This target poses a mixed chemical problem. Its binding site has a greasy center of phenylalanine, methionine, leucine, valine and alanine side chains, which a binder has to cover with well-fitted greasy groups of its own. Around that center sit several arginines and a histidine, so positive charge on the binder risks repulsion, while negative or hydrogen-bonding groups may find partners.

The target is a MerR family transcriptional regulator from Salinisphaeraceae; proteins of this family are bacterial regulators that bind DNA. The sequence used may be one domain of it.

Target sequence: MYLTIGETARRCGCSVQSLRHYQALGLLQPADHTAGGQRLYDAAGLQRAHFIRAARAMGFGLSGIGEMLTLSDAPDADCEQVRALACAQLRETEKRMRELRSLQAALKQLVGACSGGSAADCRILAAMNGDGLASNRPGEPRWA

The binder is a 64-residue minibinder that meets the target with two helices, called helix 1 and helix 2 below.

Starting binder sequence: SRARRIRRRFERFEREYIAAKERVHERRRRNGGGDNEDDERELFLLDLLYFLGFFAFLFAMAAA

Modelled complex:
Amino acid sequence: MYLTIGETARRCGCSVQSLRHYQALGLLQPADHTAGGQRLYDAAGLQRAHFIRAARAMGFGLSGIGEMLTLSDAPDADCEQVRALACAQLRETEKRMRELRSLQAALKQLVGACSGGSAADCRILAAMNGDGLASNRPGEPRWA
Amino acid sequence: SRARRIRRRFERFEREYIAAKERVHERRRRNGGGDNEDDERELFLLDLLYFLGFFAFLFAMAAA
Repeated sequence: MYLTIGETARRCGCSVQSLRHYQALGLLQPADHTAGGQRLYDAAGLQRAHFIRAARAMGFGLSGIGEMLTLSDAPDADCEQVRALACAQLRETEKRMRELRSLQAALKQLVGACSGGSAADCRILAAMNGDGLASNRPGEPRWA
Repeated sequence: SRARRIRRRFERFEREYIAAKERVHERRRRNGGGDNEDDERELFLLDLLYFLGFFAFLFAMAAA
């Protein structure tokens, strides 16, 4: 069964432009073309497009995705190559976790600084306005 | 061979992932494509499971 590039993009949840970009990078190849030159993908192409989209959703860059696909296609990949790739991705994930923990701590301080009073009395709004709250624009948040 | 068995099992796993993901996408189209936190969470969990399965497959193939 063959799918057009539009049908393939729709099924894997990405744009036609993304699929063209993946082909230009050598990550994805159509199985055939229509008489009019439109790209056709088979089941293997659809599976690969889904993989690339899933890895992008997990935050992987296209060069790392290429390394994963190369190892997947290689009959002689060894455990150390796979482990090194997994370790690199683990380190990136740990970095992102540290950054999110910092954001979490900052948000906790912001929420704690708001005493539960009205927006007009909120110290967060006063700090964000820079000069104080006095009658400039009642009720409008400036920190968004 | 063992490598062929591992690849066939992973290919079945991929088909199940694709089918599950397409069911979520179809549901979202019927609902007008609006934001739904449950659908977004389901899509993320499907992608995570698939990605973990992919690395399990790579390790299994390397050991074969």

Structures and outcomes alike are computed: each verdict on binding rests on how the interface rates in a predicted structure, not on a measurement.

At the start, helix 2 of the binder supplies most of the greasy contact. Its F51, F54, F55 and L58 reach target residues including F51, M58, M68, L71, V82 and L85. Note that both chains have an F51. Helix 1 is more polar: the binder's E22 forms a salt bridge with the target's R11, while its R29 lies close to the target's R10, like charge near like. Each round below mutates the template, meaning the best design so far.

## Round 1: R41D/F59Y

This pair is computed to be neutral, so the starting design remains the template. Both positions are on helix 2 of the binder. R41 has no steady contact with the target, and neither does D41, so reversing the charge there changes nothing visible at the interface. F59 rests against the target's V82 and R83; Y59 touches C79 instead. Tyrosine keeps the aromatic ring and adds a polar hydroxyl, which this edge of the site seems to tolerate. Small losses elsewhere, at the binder's I18 and F51, don't shift the overall prediction.

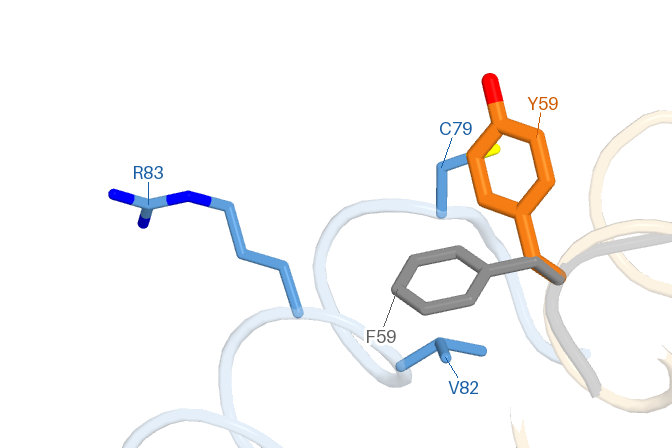
F59Y on the binder, with the old side chain in gray, the new one in orange and the target's C79, V82 and R83 in blue. The close-ups each come from a single predicted structure, whose polar contacts are dashed; the discussion ignores those that don't recur across predictions.

## Round 2: I18H

With histidine here, the binder is less likely to bind, by the model, and the template stands. I18 sits on helix 1, where it covers the target's Q47 and H50. The model doesn't settle on a reliable pose for the H18 variant, so there are no new contacts to compare. A likely reason is polarity: histidine gives up the purely greasy surface that isoleucine offers at this spot.

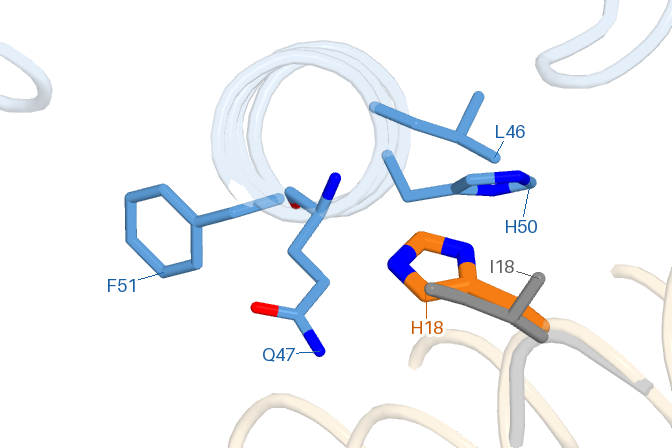
I18H laid onto the earlier design's pose, near the target's L46, Q47, H50 and F51.

## Round 3: F54V/L58V

This double mutation is computed to be unfavorable, and neither change is kept. Both residues belong to the greasy face of helix 2. F54 touches the target's F51, M68 and S72, and L58 reaches L71, S72 and V82. Valine is greasy too, but smaller than either original, so the pair probably leaves the site underfilled. The predicted pose is again unreliable, and because the two changes arrive together, the round can't say which one matters more.

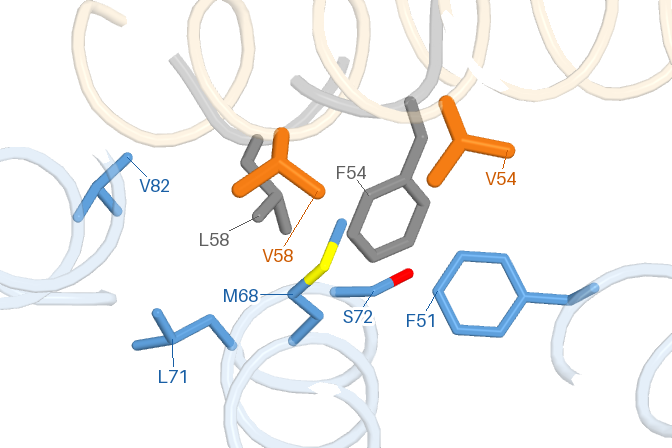
L58V and F54V, with the target's F51, M68, L71, S72 and V82.

## Round 4: A62V

The A62V variant is less likely to bind, by the model, so A62 stays in the template. This residue lies near the end of helix 2, against the target's D78 and C79. Valine adds only a little bulk, yet the model loses a dependable pose for the complex. The simplest inference is that space is tight here and the small alanine suits it better.

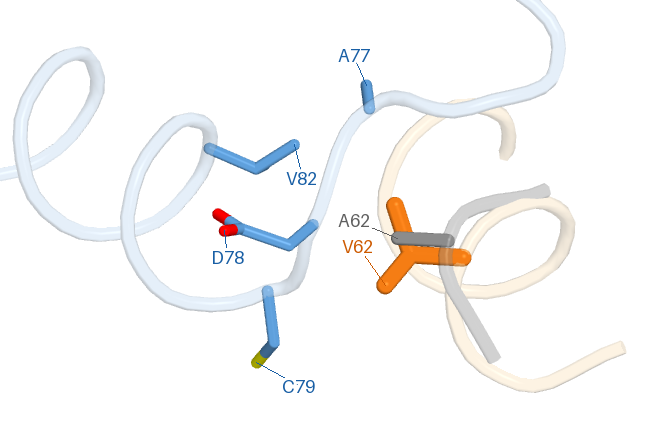
A62V beside the target's A77, D78, C79 and V82.

## Round 5: F51I

The isoleucine variant is much more likely to bind, by the model, and F51I is carried forward into a new template. Position 51 is in the middle of the binder's helix 2. The original phenylalanine touches the target's F51, A55, M58, F60 and M68. Isoleucine keeps the first four of those, gives up M68 and picks up A54. Nearby, the binder's F55 gains contact with the target's F60. Isoleucine is greasy but less bulky than phenylalanine, which may suit a patch lined partly with alanines.

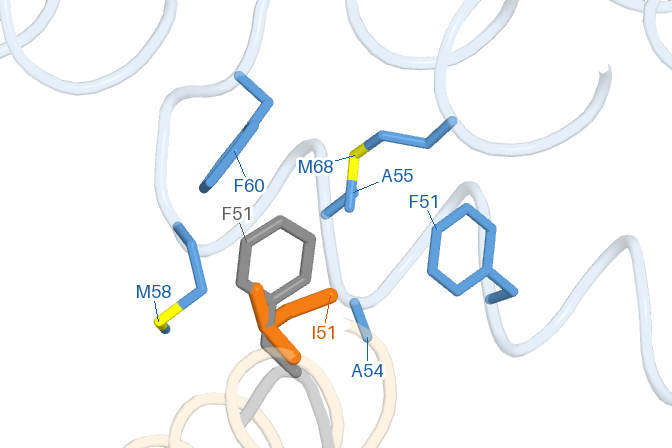
F51I among the target's F51, A54, A55, M58, F60 and M68.

## Round 6: R23E/L49A

Here the prediction is essentially unchanged, and the template keeps R23 and L49. R23 is on helix 1 and L49 on helix 2, and neither has a steady contact with the target before or after mutation. One swap reverses a charge and the other trims a greasy side chain. With no contact made or broken by either, a flat result is unsurprising, although two small opposing effects could also cancel out.

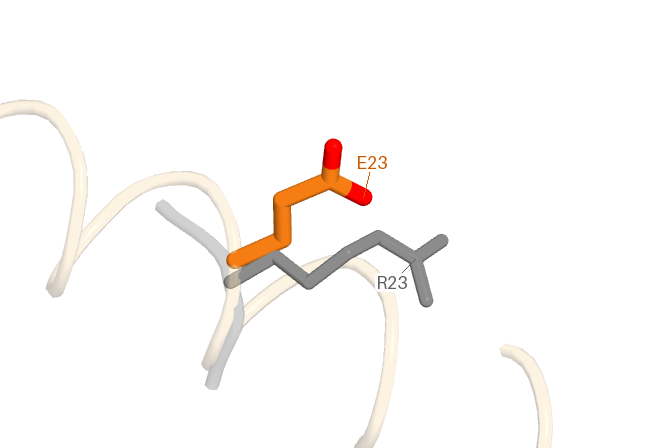
R23E on the binder, with no target residue close enough to be drawn.

## Round 7: Y50F/F59L

This pair is computed to be about as favorable as the template, which therefore stays as it is. On helix 2, Y50 lies against the target's F51 and A54, and F50 keeps both contacts without the hydroxyl. Further along, L59 still touches V82 but loses R83.

Other contacts shift as well. On helix 1, the binder's E14 hydrogen-bonds to the target's Q47, E22 hydrogen-bonds to H50, and K21 moves against H50. In exchange, I51 loses the target's F51, F55 loses M68 and L58 loses S72. The gains and losses may roughly balance.

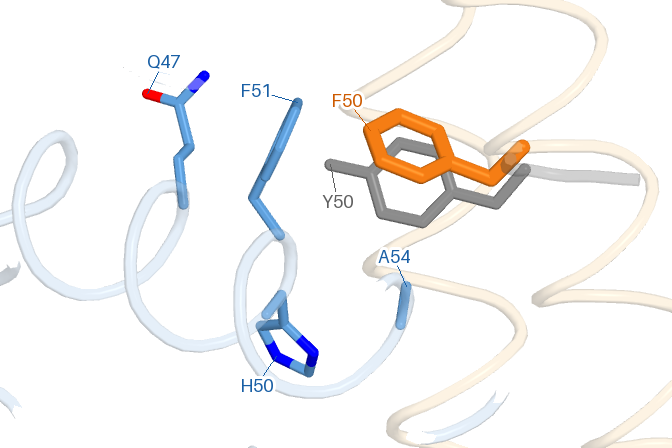
Y50F, with the target's Q47, H50, F51 and A54.

## Round 8: I51M/F55S

The combination is computed to be strongly unfavorable, and the template keeps I51 and F55. M51 holds every contact that I51 has and adds the target's M68. S55, by contrast, has no steady contact left, where F55 reaches F60, M68, L85 and A86. Replacing a large aromatic ring with a small polar group probably leaves greasy target surface uncovered. The contacts point toward position 55, but the round doesn't test either mutation alone.

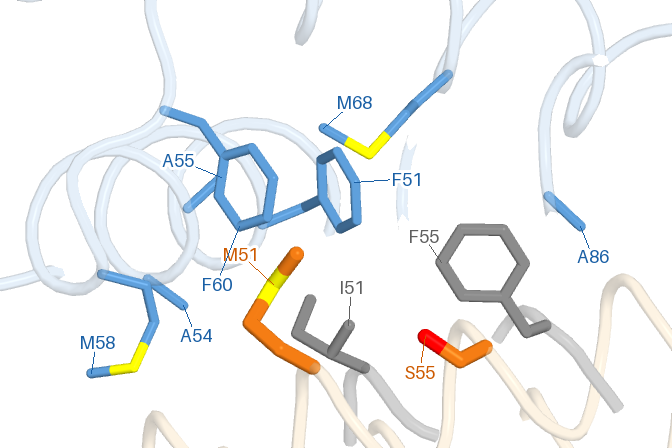
I51M and F55S, with the target's F51, A54, A55, M58, F60, M68 and A86.

## Round 9: F55Y/A62K

These two mutations together make the binder much less likely to bind, by the model, and neither is adopted. F55 sits among the target's F60, M68, L85 and A86, while A62 rests near D78 and C79. Tyrosine brings a hydroxyl into greasy surroundings, and lysine puts a long, charged chain where a small one was. Either could be costly, and the model gives no trustworthy pose that would help tell them apart.

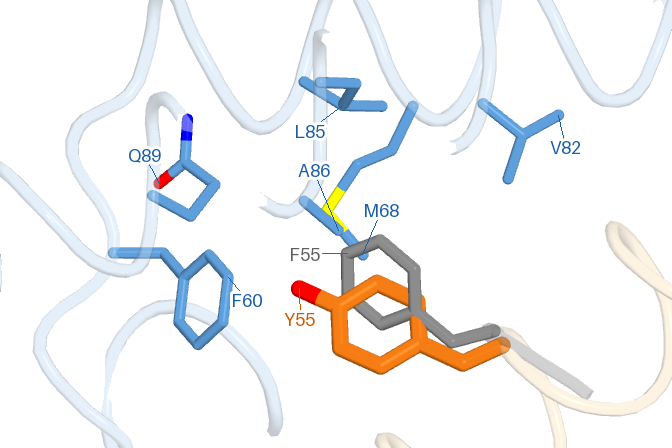
F55Y laid onto the earlier design's pose, near the target's F60, M68, V82, L85, A86 and Q89.

## Round 10: A62G

Glycine at this position is computed to be unfavorable, so the template again keeps A62. The change removes a single methyl group near the end of helix 2. G62 stays close to the target's A77, D78 and C79, but the contact becomes faint where alanine's was firm. Losing that small greasy group is the likeliest cause, and glycine also tends to loosen a helix.

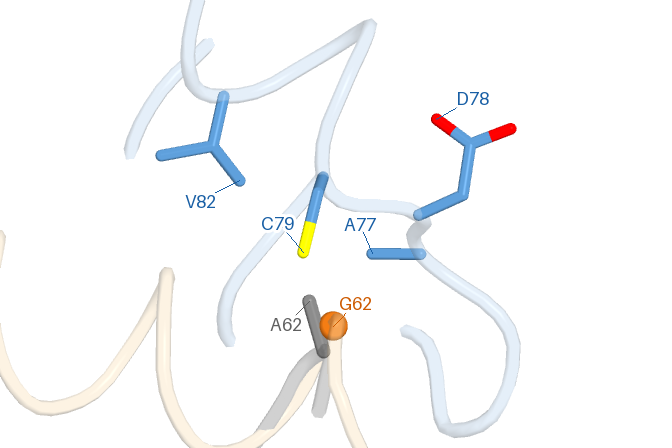
A62G beside the target's A77, D78, C79 and V82.

## Round 11: Y50V/A62I

This pair is less likely to bind, by the model, and the template is unchanged. V50 loses the target's F51 and keeps only a light touch on A54. I62 does the reverse, holding D78 and C79 and adding V82. So more contact at position 62 doesn't rescue the design. The loss of the aromatic ring at position 50 may contribute, as may the extra bulk at 62, but the round can't divide the blame.

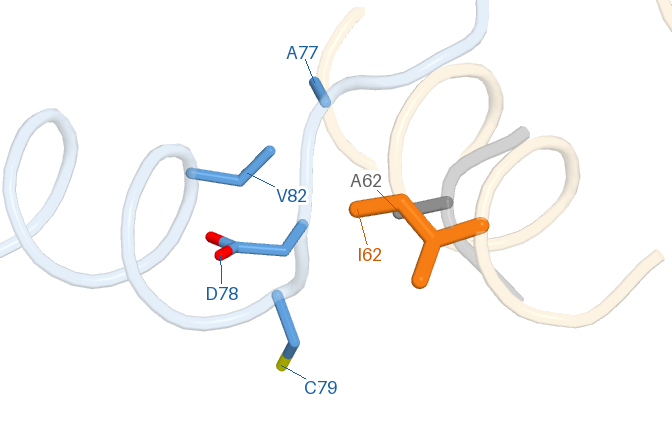
A62I beside the target's A77, D78, C79 and V82.

## Round 12: L48E

The glutamate variant is computed to be unfavorable, and L48 stays. This helix 2 residue lies against the target's M58, and E48 still touches the same methionine. What changes is the character of the contact: a greasy side chain becomes a charged one. A negative charge against methionine gains little and is costly to bury, which probably explains the result.

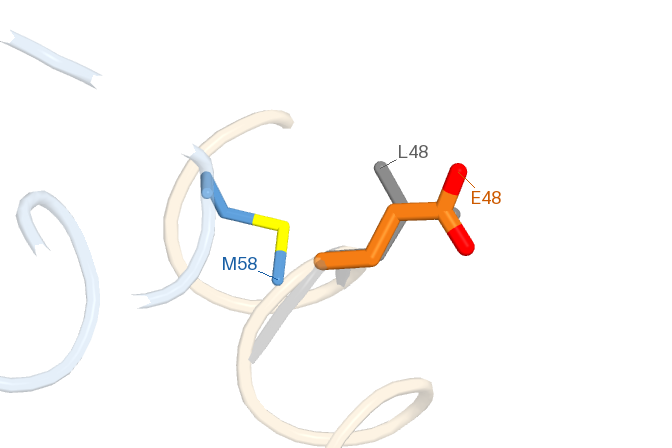
L48E against the target's M58.

## Round 13: A63V

This change is computed to be neutral, and the template keeps A63. The residue is next to last in the binder and has only a marginal contact with the target's C79. V63 has the same slight contact. The extra bulk appears to meet neither a useful pocket nor an obstacle.

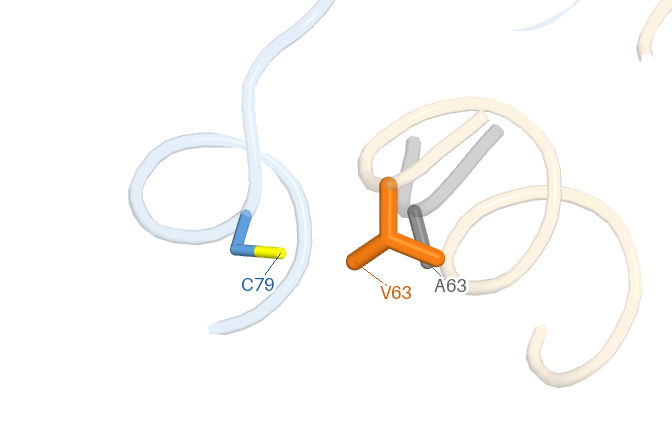
A63V near the target's C79.

## Round 14: F57I

With isoleucine at 57, the binder is much less likely to bind, by the model, so F57 stays. Its visible role is small: F57 only grazes the target's S72, and I57 has no steady contact at all. Next to it, L58 also loses the target's L71. These are modest changes for so large a drop, and the contacts don't fully explain it.

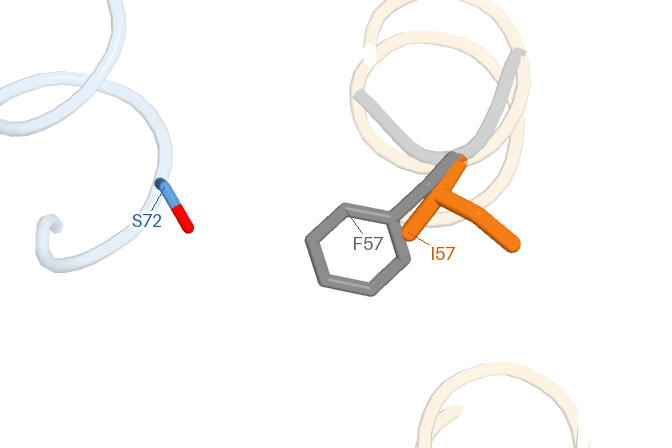
F57I near the target's S72.

## Round 15: K21A/R23E

This pair is much more likely to bind, by the model, and both mutations join F51I in a new template. The two positions are on helix 1. K21 has no steady contact in the previous template, and A21 only brushes the target's H50. R23 has none, and nor does E23.

The visible gains are at their neighbors: the binder's E14 now contacts and hydrogen-bonds to the target's Q47, and Y17 hydrogen-bonds to R53. Removing positive charge from a helix that faces several target arginines may help. R23E was neutral alongside L49A in round 6, which hints that K21A matters, but neither mutation is tested alone.

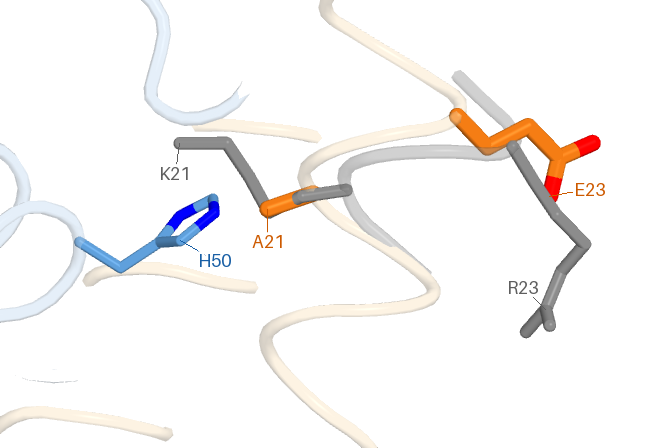
K21A and R23E on the binder, with the target's H50.

## Round 16: R9L/H25R

The double mutant is computed to be unfavorable, and the template keeps R9 and H25. R9, on helix 1, has no steady contact with the target, and L9 has none either. H25 hydrogen-bonds to the backbone of the target's C12 and also touches G13 and R53. R25 keeps all of this, but its positive charge now lies close to that of R53, and the binder's L43 loses its own contact with R53. Repulsion between the two arginines is a plausible reason, though R9L can't be ruled out as a contributor.

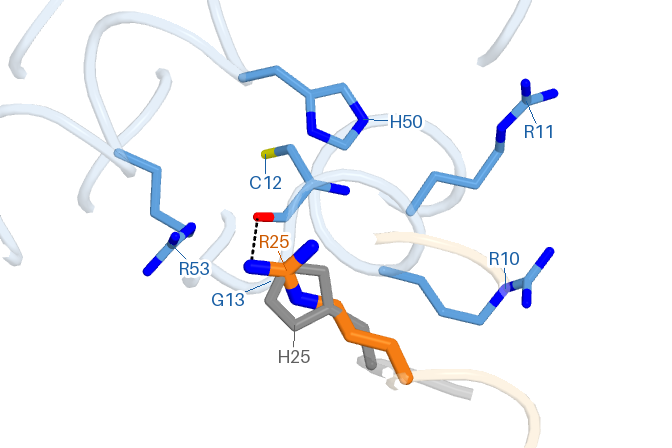
H25R, with the target's R10, R11, C12, G13, H50 and R53.

## The best design

The overall best is the round 15 design, which carries K21A, R23E and F51I. It is much more likely to bind than the starting design, by the model.

Best binder sequence: SRARRIRRRFERFEREYIAAAEEVHERRRRNGGGDNEDDERELFLLDLLYILGFFAFLFAMAAA

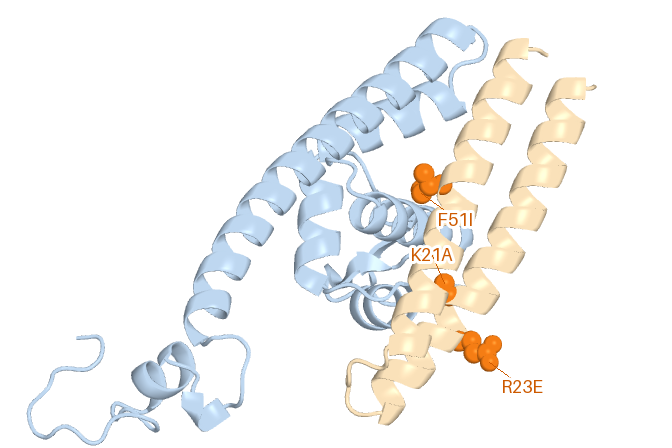
The whole complex, with the target in pale blue, the binder in pale orange and the side chains that differ from the start as orange spheres.

## What this target wants from a binder

The predictions favor a binder whose helix 2 presents a closely fitted greasy face. At position 51, isoleucine is preferred to phenylalanine; methionine was tried only alongside F55S, so it remains unsettled. Positions 54 and 58 favor the larger phenylalanine and leucine over a pair of valines. Position 55 favors phenylalanine, since both rounds that add polarity there fare badly, though each includes a second mutation. Position 48 wants a greasy side chain rather than a charge.

Position 62 is the most exacting. Alanine outperforms both valine and glycine when each is tested alone, and lysine and isoleucine also appear only in weaker combinations. Position 57 favors phenylalanine over isoleucine, for reasons the contacts leave open. Position 50 seems to want an aromatic ring, with or without the hydroxyl, while 59 accepts tyrosine or leucine within neutral pairs.

On helix 1, position 18 favors greasy isoleucine over histidine. Around it, polar groups have partners: in the best design, E14 pairs with the target's Q47, E22 with H50, and Y17 with R53, while D47 on helix 2 forms a salt bridge with R53. The predictions favor limiting positive charge near the target's arginines, as the rounds at 21 and 23 and at 25 suggest, though each of those results comes from a pair.

The things to avoid, then, are polar or charged groups in the greasy center, undersized side chains at 54 and 58, and any change of size at 62.